Scientist: The target is an EVE domain-containing protein from Acidobacteriota: MPNYWFFLTDPEDYHLDELFAKKTEVWDGVLGSVAQKYLGAIRKGDKIIGYHTAPDKCVYAVLEATSEPYQNPELEQKNLVIKLRGVARFKRVVPLAELKANPLLKQMKLFKMFRPIAVSPLTSAEYQEIYRLGGLNSE

The starting nanobody is: EVQLVESGGGLVQPGRSLTLSCAASGSTFKSPNMGWYRQAPGKQRELVAAITEFGINYADSVKGRFTISRDNAKNSIYLQMNSLRPEDTALYYCARWGVGKHSRVYWGQGTQVTVSS

Computed backbone of the complex, before any changes:
């Protein structure tokens, strides 16, 4: 069974449409020891909810890890990266306000953090609820 | 480039209040995530209050005494510090940070708060 993750990106810096336009992308630039610890726990095939930070403030797409985490070859200091692909854009973007109002999502690890971090875990139930809200499920 | 300028520090007696201000300028990096860190002599810098995309958070040591706020029209954040104690003495830094791919942290120069009899 795959694990599930929540990734943040600034759409004015890197919009997830760029990932869908490319076949795959090295996801770099993740800083901070806690975010790096989570990134290091990701395995190939894990599913990722991609979130566009302000100004958009919405969940945008499902992504997938296409590699194990590995050392960024461009840096001397320890910094992990992974390869990702876009799986599907949500049929309906899910605004942050809707996530915070949903009783199944109010305990997300990200919402409990002092400051937001680029990579945080989701439970399977949290992933499935976000996936449903984004319009990708059928009955 | 992002520039952060703090003001409002000073010397105050225990039990008094101060308001710190941080004005942000720059056109290319507009993360909503901002906060106040402090560093006392010989100690590590610590985050004491954050106003983020996901909410407002405080360190336990300042809860109920400090309040962070934002004025978007002035592109500024504030830290209202009430019931100040000698252990609040520190250099207070404003920070603005992005998250995700290619994220950065921008720091101000700091403003000194000294709480002493």
């Amino acid at each position: 069974m795959p694990n599930y993750w929540f990734f943040l990106t600034d759409p004015e810096d890197y919009h997830l449409d760029e990932l869908f336009a490319k076949k795959t992308e090295v996801w770099d630039g993740v800083l901070g020891s806690v975010a790096q610890k989570y990134l290091g726990a990701i395995r190939k095939g894990d599913k990722i909810i991609g979130y566009h930070t302000a100004p958009d403030k919405c969940v945008y797409a499902v992504l997938e890890a296409t590699s194990e985490p590995y050392q960024n070859p461009e840096l001397e200091q320890k910094n992990l990266v992974i390869k990702l692909r876009g799986v599907a854009r949500f049929k309906r973007v899910v605004p942050l306000a809707e996530l915070k109002a949903n009783p199944l999502l109010k305990q997300m690890k990200l919402f409990k953090m002092f400051r937001p971090i680029a990579v945080s875990p989701l439970t399977s139930a949290e992933y499935q609820e976000i996936y449903r809200l984004g319009g990708l499920n059928s009955e | 480039e992002v520039q952060l300028v703090e003001s409002g520090g000073g010397l105050v007696q225990p039990g008094r209040s101060l308001t710190l201000s941080c004005a942000a300028s720059g056109s290319t990096f507009k993360s909503p995530n901002m906060g106040w860190y402090r560093q006392a002599p010989g100690k590590q810098r610590e985050l004491v209050a954050a106003i983020t995309e996901f909410g407002i958070n405080y360190a336990d040591s300042v809860k109920g005494r400090f309040t962070i706020s934002r004025d978007n029209a002035k592109n500024s954040i504030y830290l209202q510090m009430n019931s100040l104690r000698p252990e609040d003495t520190a250099l207070y830094y404003c920070a603005r940070w992005g998250v995700g791919k290619h994220s950065r942290v921008y720091w101000g120069q700091g403003t000194q708060v000294t709480v002493s009899s």

All structures and binding changes discussed here are computational predictions, not experimental observations.

The first variant is A59I, where binder Ala59 in CDR2 rests against target Phe114. What happens?

Colleague: Predicted binding is essentially unchanged. Isoleucine meets the same ring, so its extra bulk seems to add little. The starting design remains the parent sequence.

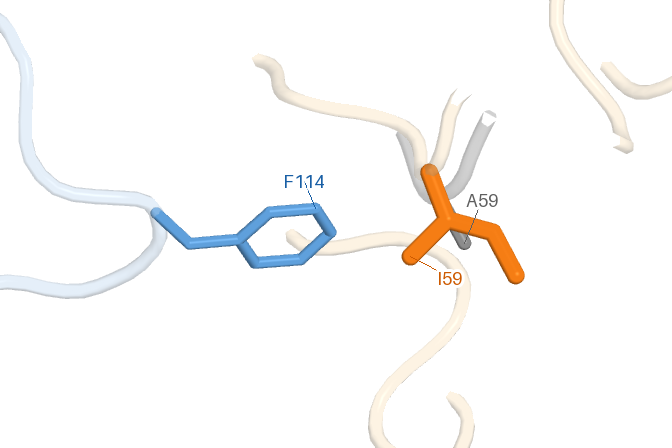
A59I beside target Phe114, with the old side chain gray, the new one orange and the target blue. The close-ups each come from a single predicted structure, whose polar contacts are dashed; the text follows the consensus of the predictions, so the two can differ.

Scientist: What about P32K/Y58F? Binder Pro32 in CDR1 contacts target Ala54, while Tyr58 in CDR2 grazes Phe114.

Colleague: Predicted binding is improved, and this becomes the parent sequence. Lys32 forms salt bridges with target Asp10 and Glu12 and hydrogen-bonds to the Ala54 backbone. Binder Phe58 stays peripheral, so charge pairing is the likelier explanation, though neither mutation is tested alone.

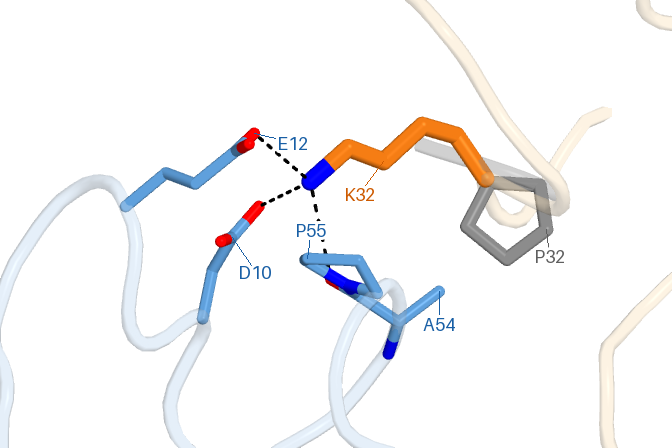
P32K with target Asp10, Glu12 and Ala54.

Scientist: Next is F54M/W97Q/H102E. Binder Phe54 sits among target Leu8, Tyr51, Leu96, Leu110, Phe111 and Pro116. In CDR3, Trp97 lies against target Arg115, and His102 meets Tyr14 and the Asp13 backbone.

Colleague: Predicted binding is greatly reduced. Met54 loses target Leu8, Gln97 hydrogen-bonds to Arg115 and the Pro116 backbone, and Glu102 lies against Asp13. Poorer filling of the hydrophobic pocket, loss of tryptophan's broad face and repulsion between acids could each contribute.

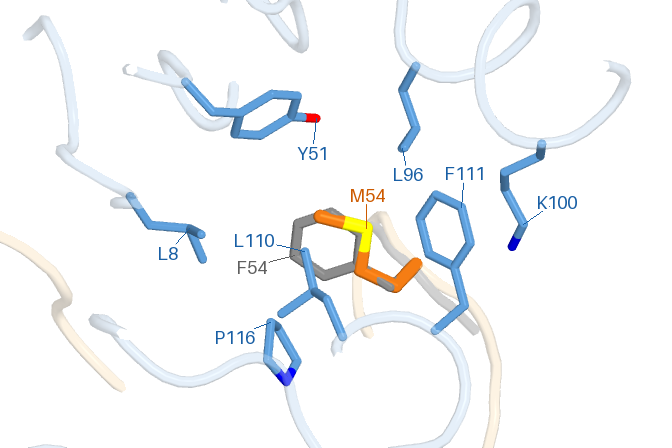
F54M among target Leu8, Tyr51, Leu96, Leu110 and Phe111.

Scientist: And T52I/F54I/K101Y? Binder Thr52 touches target Pro116, and Phe54 fills that pocket. Binder Lys101 runs along target Tyr14, Glu25 and Trp27, bonding to the Val26 backbone and pairing with Asp28.

Colleague: The reduction in predicted binding is large. No reliable bound arrangement emerges, so contacts cannot explain it, although losing the ring or the charge is a plausible cause.

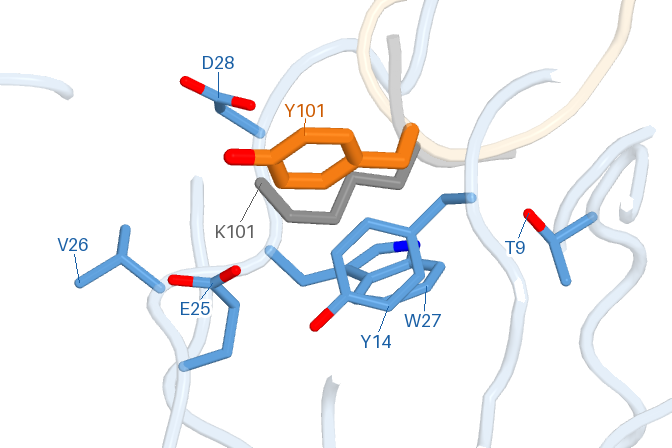
K101Y with target Tyr14, Trp27 and Asp28.

Scientist: How does N33K/T52M/H102Y fare? Binder Asn33 and Thr52 both touch target Pro116, while His102 meets Asp13 and Tyr14.

Colleague: Predicted binding is sharply reduced, and the nanobody's placement is uncertain. Two longer side chains might crowd target Pro116, but that is conjecture.

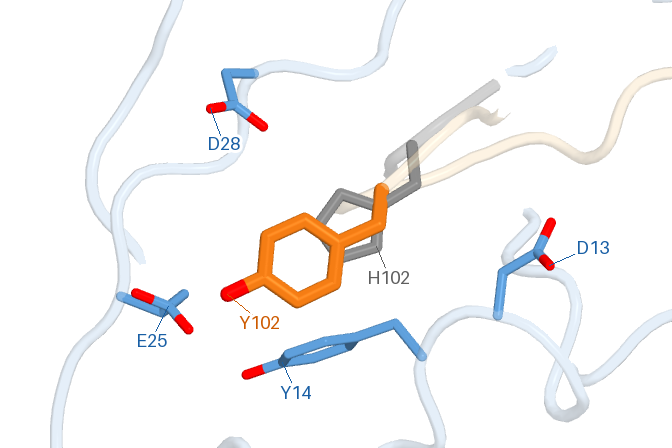
H102Y with target Asp13, Tyr14, Glu25 and Asp28.

Scientist: What does H102R do on its own, replacing that histidine beside target Asp13 and Tyr14?

Colleague: It leaves predicted binding about the same, so the parent sequence stays. Arginine keeps both contacts and adds a salt bridge to target Glu18, but binder Ser103 loses its hydrogen bond to Gly29. The gains and losses may cancel, or this position may matter little.

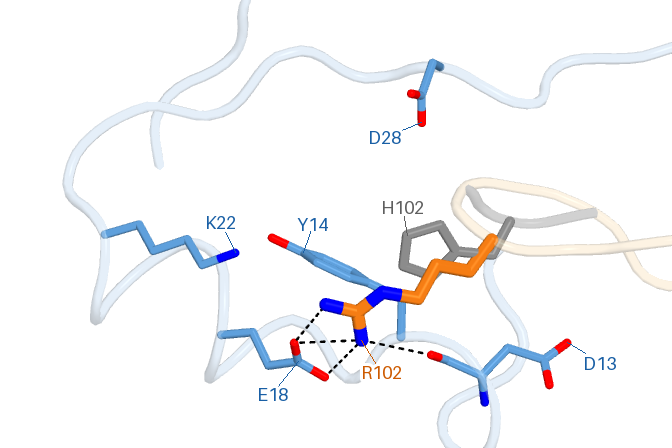
H102R with target Asp13, Tyr14 and Glu18.

Scientist: Binder Asn57 in CDR2 leans on target Phe114 and hydrogen-bonds to its backbone. What follows from N57T?

Colleague: Predicted binding is reduced. Threonine retains both interactions, but binder Asn33 loses target Pro116 and binder Ala50 loses Phe114. The branched side chain may shift how its neighbors sit against this target loop.

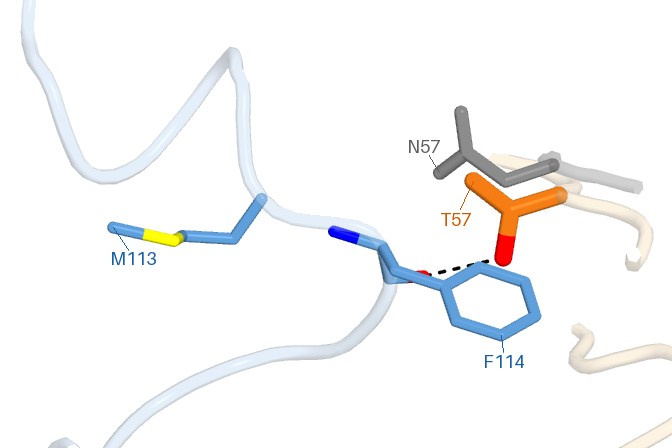
N57T beside target Met113 and Phe114.

Scientist: Then G100L/K101I? Binder Gly100 skims several target residues, including Leu8, Trp27 and Gly29, and Lys101 has its salt bridge to Asp28.

Colleague: This pair greatly reduces predicted binding and gives no dependable model of the complex. Leucine may not fit where glycine does, and isoleucine cannot pair with an acid, but the effects cannot be separated.

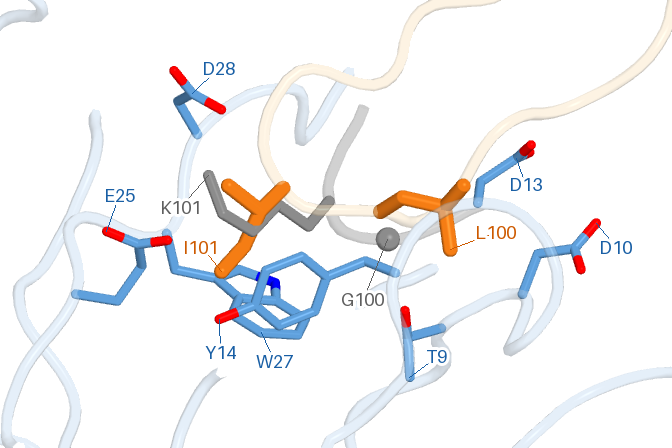
G100L/K101I with target Thr9, Tyr14, Trp27 and Asp28.

Scientist: E53D shortens an acid in CDR2. Glu53 hydrogen-bonds to target Tyr51 and the Ala54 backbone, and contacts Thr53, Lys57 and Leu96. What is the result?

Colleague: Predicted binding is reduced. Aspartate keeps both hydrogen bonds and adds one from its backbone to target Lys100, but loses Thr53 and Leu96. Glutamate's extra methylene probably lets it fill the site while making its polar contacts.

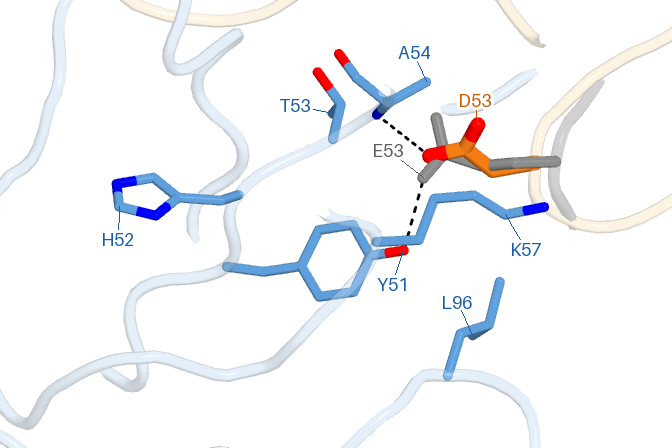
E53D with target Tyr51, Thr53, Lys57 and Leu96.

Scientist: What about A59M/K101I/S103I? Binder Ala59 now only brushes target Phe114, Lys101 pairs with Asp28, and Ser103 bonds to the Gly29 backbone.

Colleague: Together they strongly reduce predicted binding. Ile101 still lies along target Tyr14, Glu25 and Trp27, but without the Asp28 salt bridge or Val26 hydrogen bond. Ile103 contacts target Gly29 and Leu31, and Met59 remains marginal. Losing lysine's charged tip is a likely contributor, though it is not isolated.

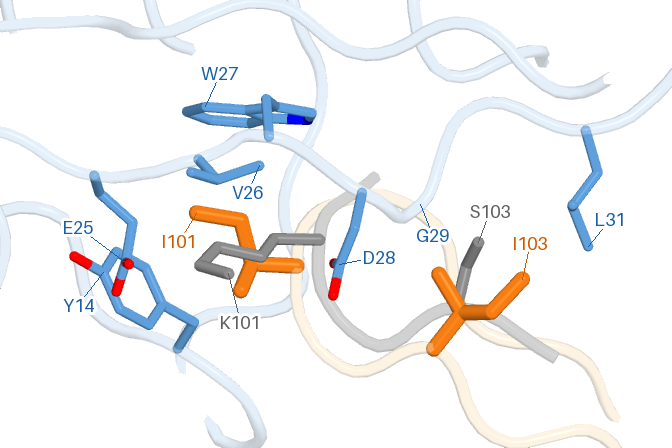
K101I/S103I with target Trp27, Asp28, Gly29 and Leu31.

Scientist: Next comes T52V/N57W/K101L. The original residues engage target Pro116, Phe114 and the patch around Asp28, respectively.

Colleague: Predicted binding is much reduced. Val52 adds target Arg115 and Leu101 adds Phe7, but the Asp28 salt bridge disappears. Trp57 touches target Phe114 without the backbone hydrogen bond, and binder Leu47 and Ala50 lose that ring. Added hydrophobic bulk apparently cannot make up for these losses.

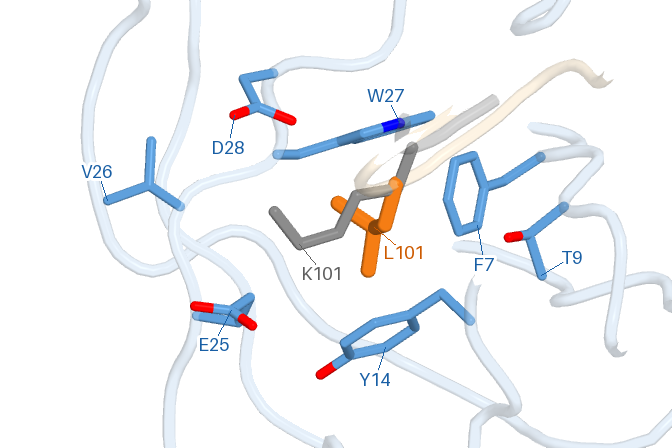
K101L with target Phe7, Tyr14, Trp27 and Asp28.

Scientist: And S31M/E53K/F58N? Binder Ser31 lightly contacts target Ala54 and Lys57, Glu53 bonds to Tyr51 beside Lys57, and Phe58 grazes Phe114.

Colleague: Predicted binding is greatly reduced, with no trustworthy placement of the binder. Putting lysine next to target Lys57 could cause repulsion, although the other mutations may contribute.

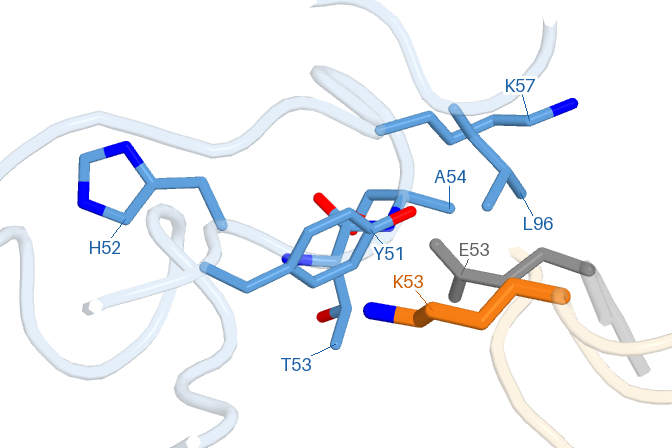
E53K laid onto the earlier design's pose, with target Tyr51, Ala54 and Lys57.

Scientist: What happens with S103D, at the CDR3 serine that hydrogen-bonds to the backbone of target Gly29?

Colleague: It improves predicted binding and joins the parent sequence. Asp103 bonds backbone to backbone with target Gly29, contacts Val30 and Leu31, and hydrogen-bonds to the Leu31 backbone. Binder Val99, Lys101 and His102 also gain interactions. A carboxylate readily accepts hydrogen bonds from backbone amides, which may help seat CDR3 along this loop.

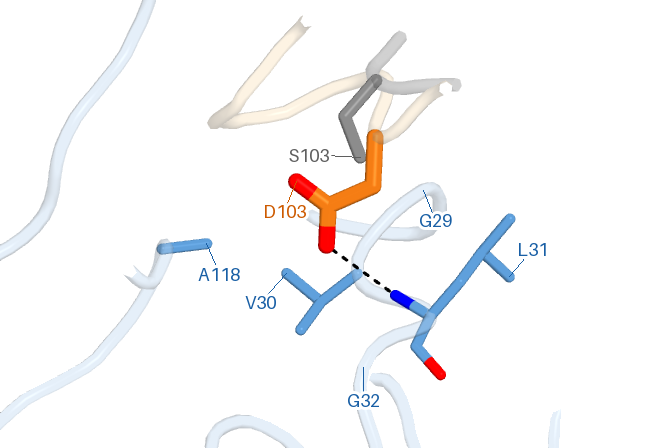
S103D beside target Gly29, Val30 and Leu31.

Scientist: How about S31D/N33P/G98V? Binder Ser31 sits at the edge of target Ala54 and Lys57, Asn33 touches Pro116, and Gly98 has no consistent partner.

Colleague: Predicted binding is improved, so all three enter the parent sequence. Asp31 forms a salt bridge with target Lys57, Val98 contacts Asp13, and Pro33 only skims Pro116. Binder Asn57 gains a hydrogen bond to the target Met113 backbone. Charge pairing and stiffer loops could both help, but no single mutation can take the credit.

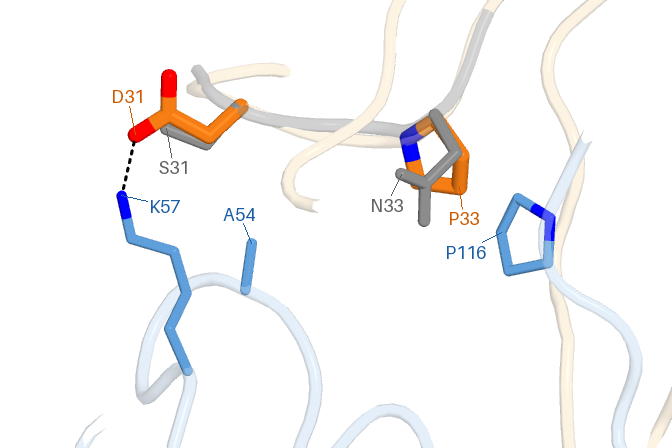
S31D/N33P with target Ala54, Lys57 and Pro116.

Scientist: Now N57M/F58V/D103Q. Binder Asn57 bonds to the target backbone at Met113 and Phe114, Phe58 brushes Phe114, and Asp103 holds the stretch from Gly29 to Leu31.

Colleague: This variant reduces predicted binding. Met57 touches both of asparagine's partners but loses the hydrogen bonds, while Gln103 keeps target Leu31 and loses Gly29 and Val30. Short polar side chains seem better suited to these stretches of backbone, though the individual costs are unknown.

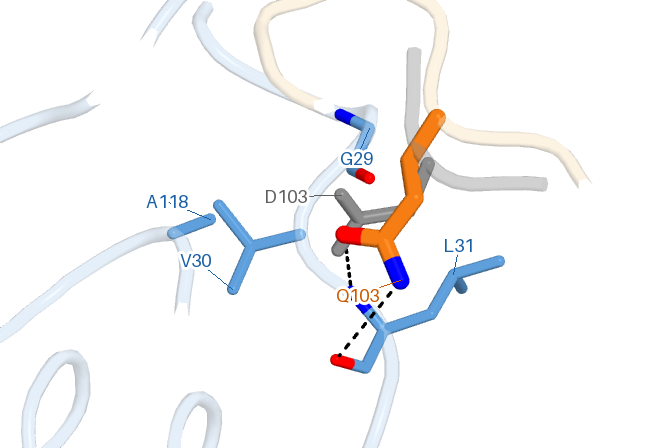
D103Q beside target Gly29, Val30 and Leu31.

Scientist: What does T52I do alone, where binder Thr52 rests on target Pro116?

Colleague: Predicted binding is roughly unchanged, and the parent sequence keeps threonine. Isoleucine adds target Arg115, while binder Phe54 loses Lys100, Phe111 and Pro116, perhaps an even trade. This suggests that the other mutations drive the loss in T52I/F54I/K101Y, although the parent sequence differs.

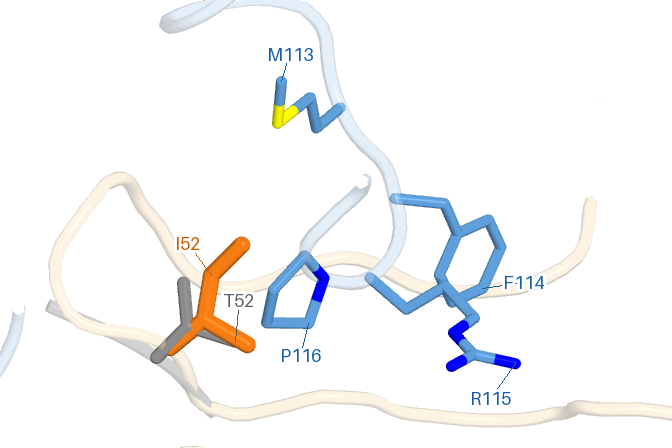
T52I with target Phe114, Arg115 and Pro116.

Scientist: And K30M/F58V/A59Y? Binder Lys30 makes glancing contact with target Ala54, as Phe58 and Ala59 do with Phe114.

Colleague: There is no clear change in predicted binding, and none is carried forward. All three replacements stay at the fringe, which probably explains the tolerance. A new salt bridge from binder Arg96 to target Asp10 brings no evident benefit.

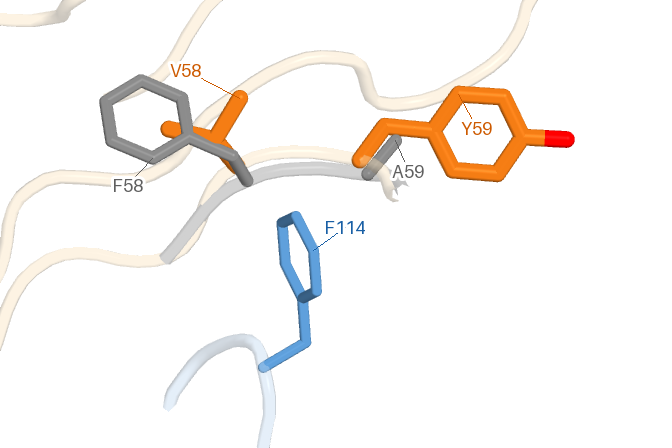
F58V/A59Y near target Phe114.

Scientist: What about H102Y alone? Binder His102 now hydrogen-bonds to target Asp13 and lies against both it and Tyr14.

Colleague: Predicted binding holds about steady, so the parent sequence stands. Tyrosine only brushes target Asp13, Tyr14, Asp28 and Gly29, suggesting that histidine's contacts are dispensable.

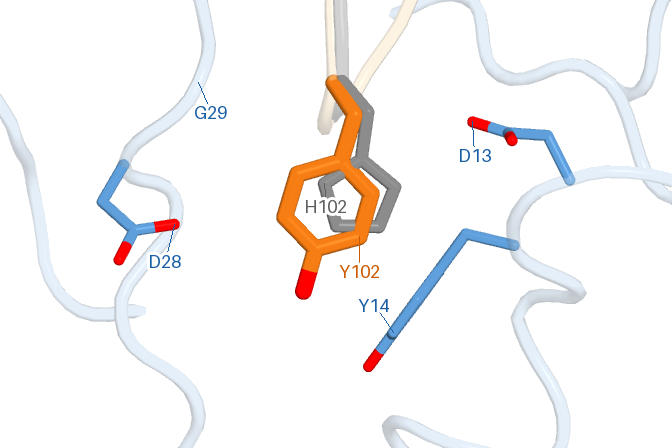
H102Y with target Asp13, Tyr14, Asp28 and Gly29.

Scientist: Which variant is best overall?

Colleague: The one carrying S31D/P32K/N33P/Y58F/G98V/S103D, with a confidently modelled interface and greatly improved predicted binding over the start: EVQLVESGGGLVQPGRSLTLSCAASGSTFKDKPMGWYRQAPGKQRELVAAITEFGINFADSVKGRFTISRDNAKNSIYLQMNSLRPEDTALYYCARWVVGKHDRVYWGQGTQVTVSS

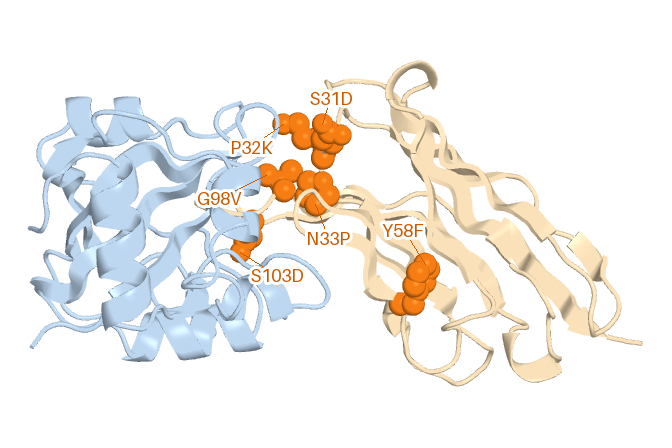
The final complex, with the target pale blue, the binder pale orange and side chains that differ from the start as orange spheres.

Scientist: So what does this target want from a binder?

Colleague: The predictions favor a hydrophobic center surrounded by matched charges and backbone hydrogen bonds. Binder Phe54 fills the pocket around target Tyr51 and Phe111, while binder Leu47, Ala50, Trp97 and Val99 cover the target loop from Phe114 to Ala118. Binder Lys101 offers a long chain to target Tyr14 and Trp27 and a charge to Asp28. Binder Lys32 pairs with target Asp10 and Glu12, and Asp31 with Lys57. Single mutations favor glutamate over aspartate at binder position 53, asparagine over threonine at 57, and aspartate over serine at 103.

Binder positions 30, 52, 58, 59 and 102 tolerate some substitution. The predictions argue against replacing binder Phe54 or Lys101, enlarging Gly100, or putting a positive charge at 53, though those warnings all rest on variants with several mutations.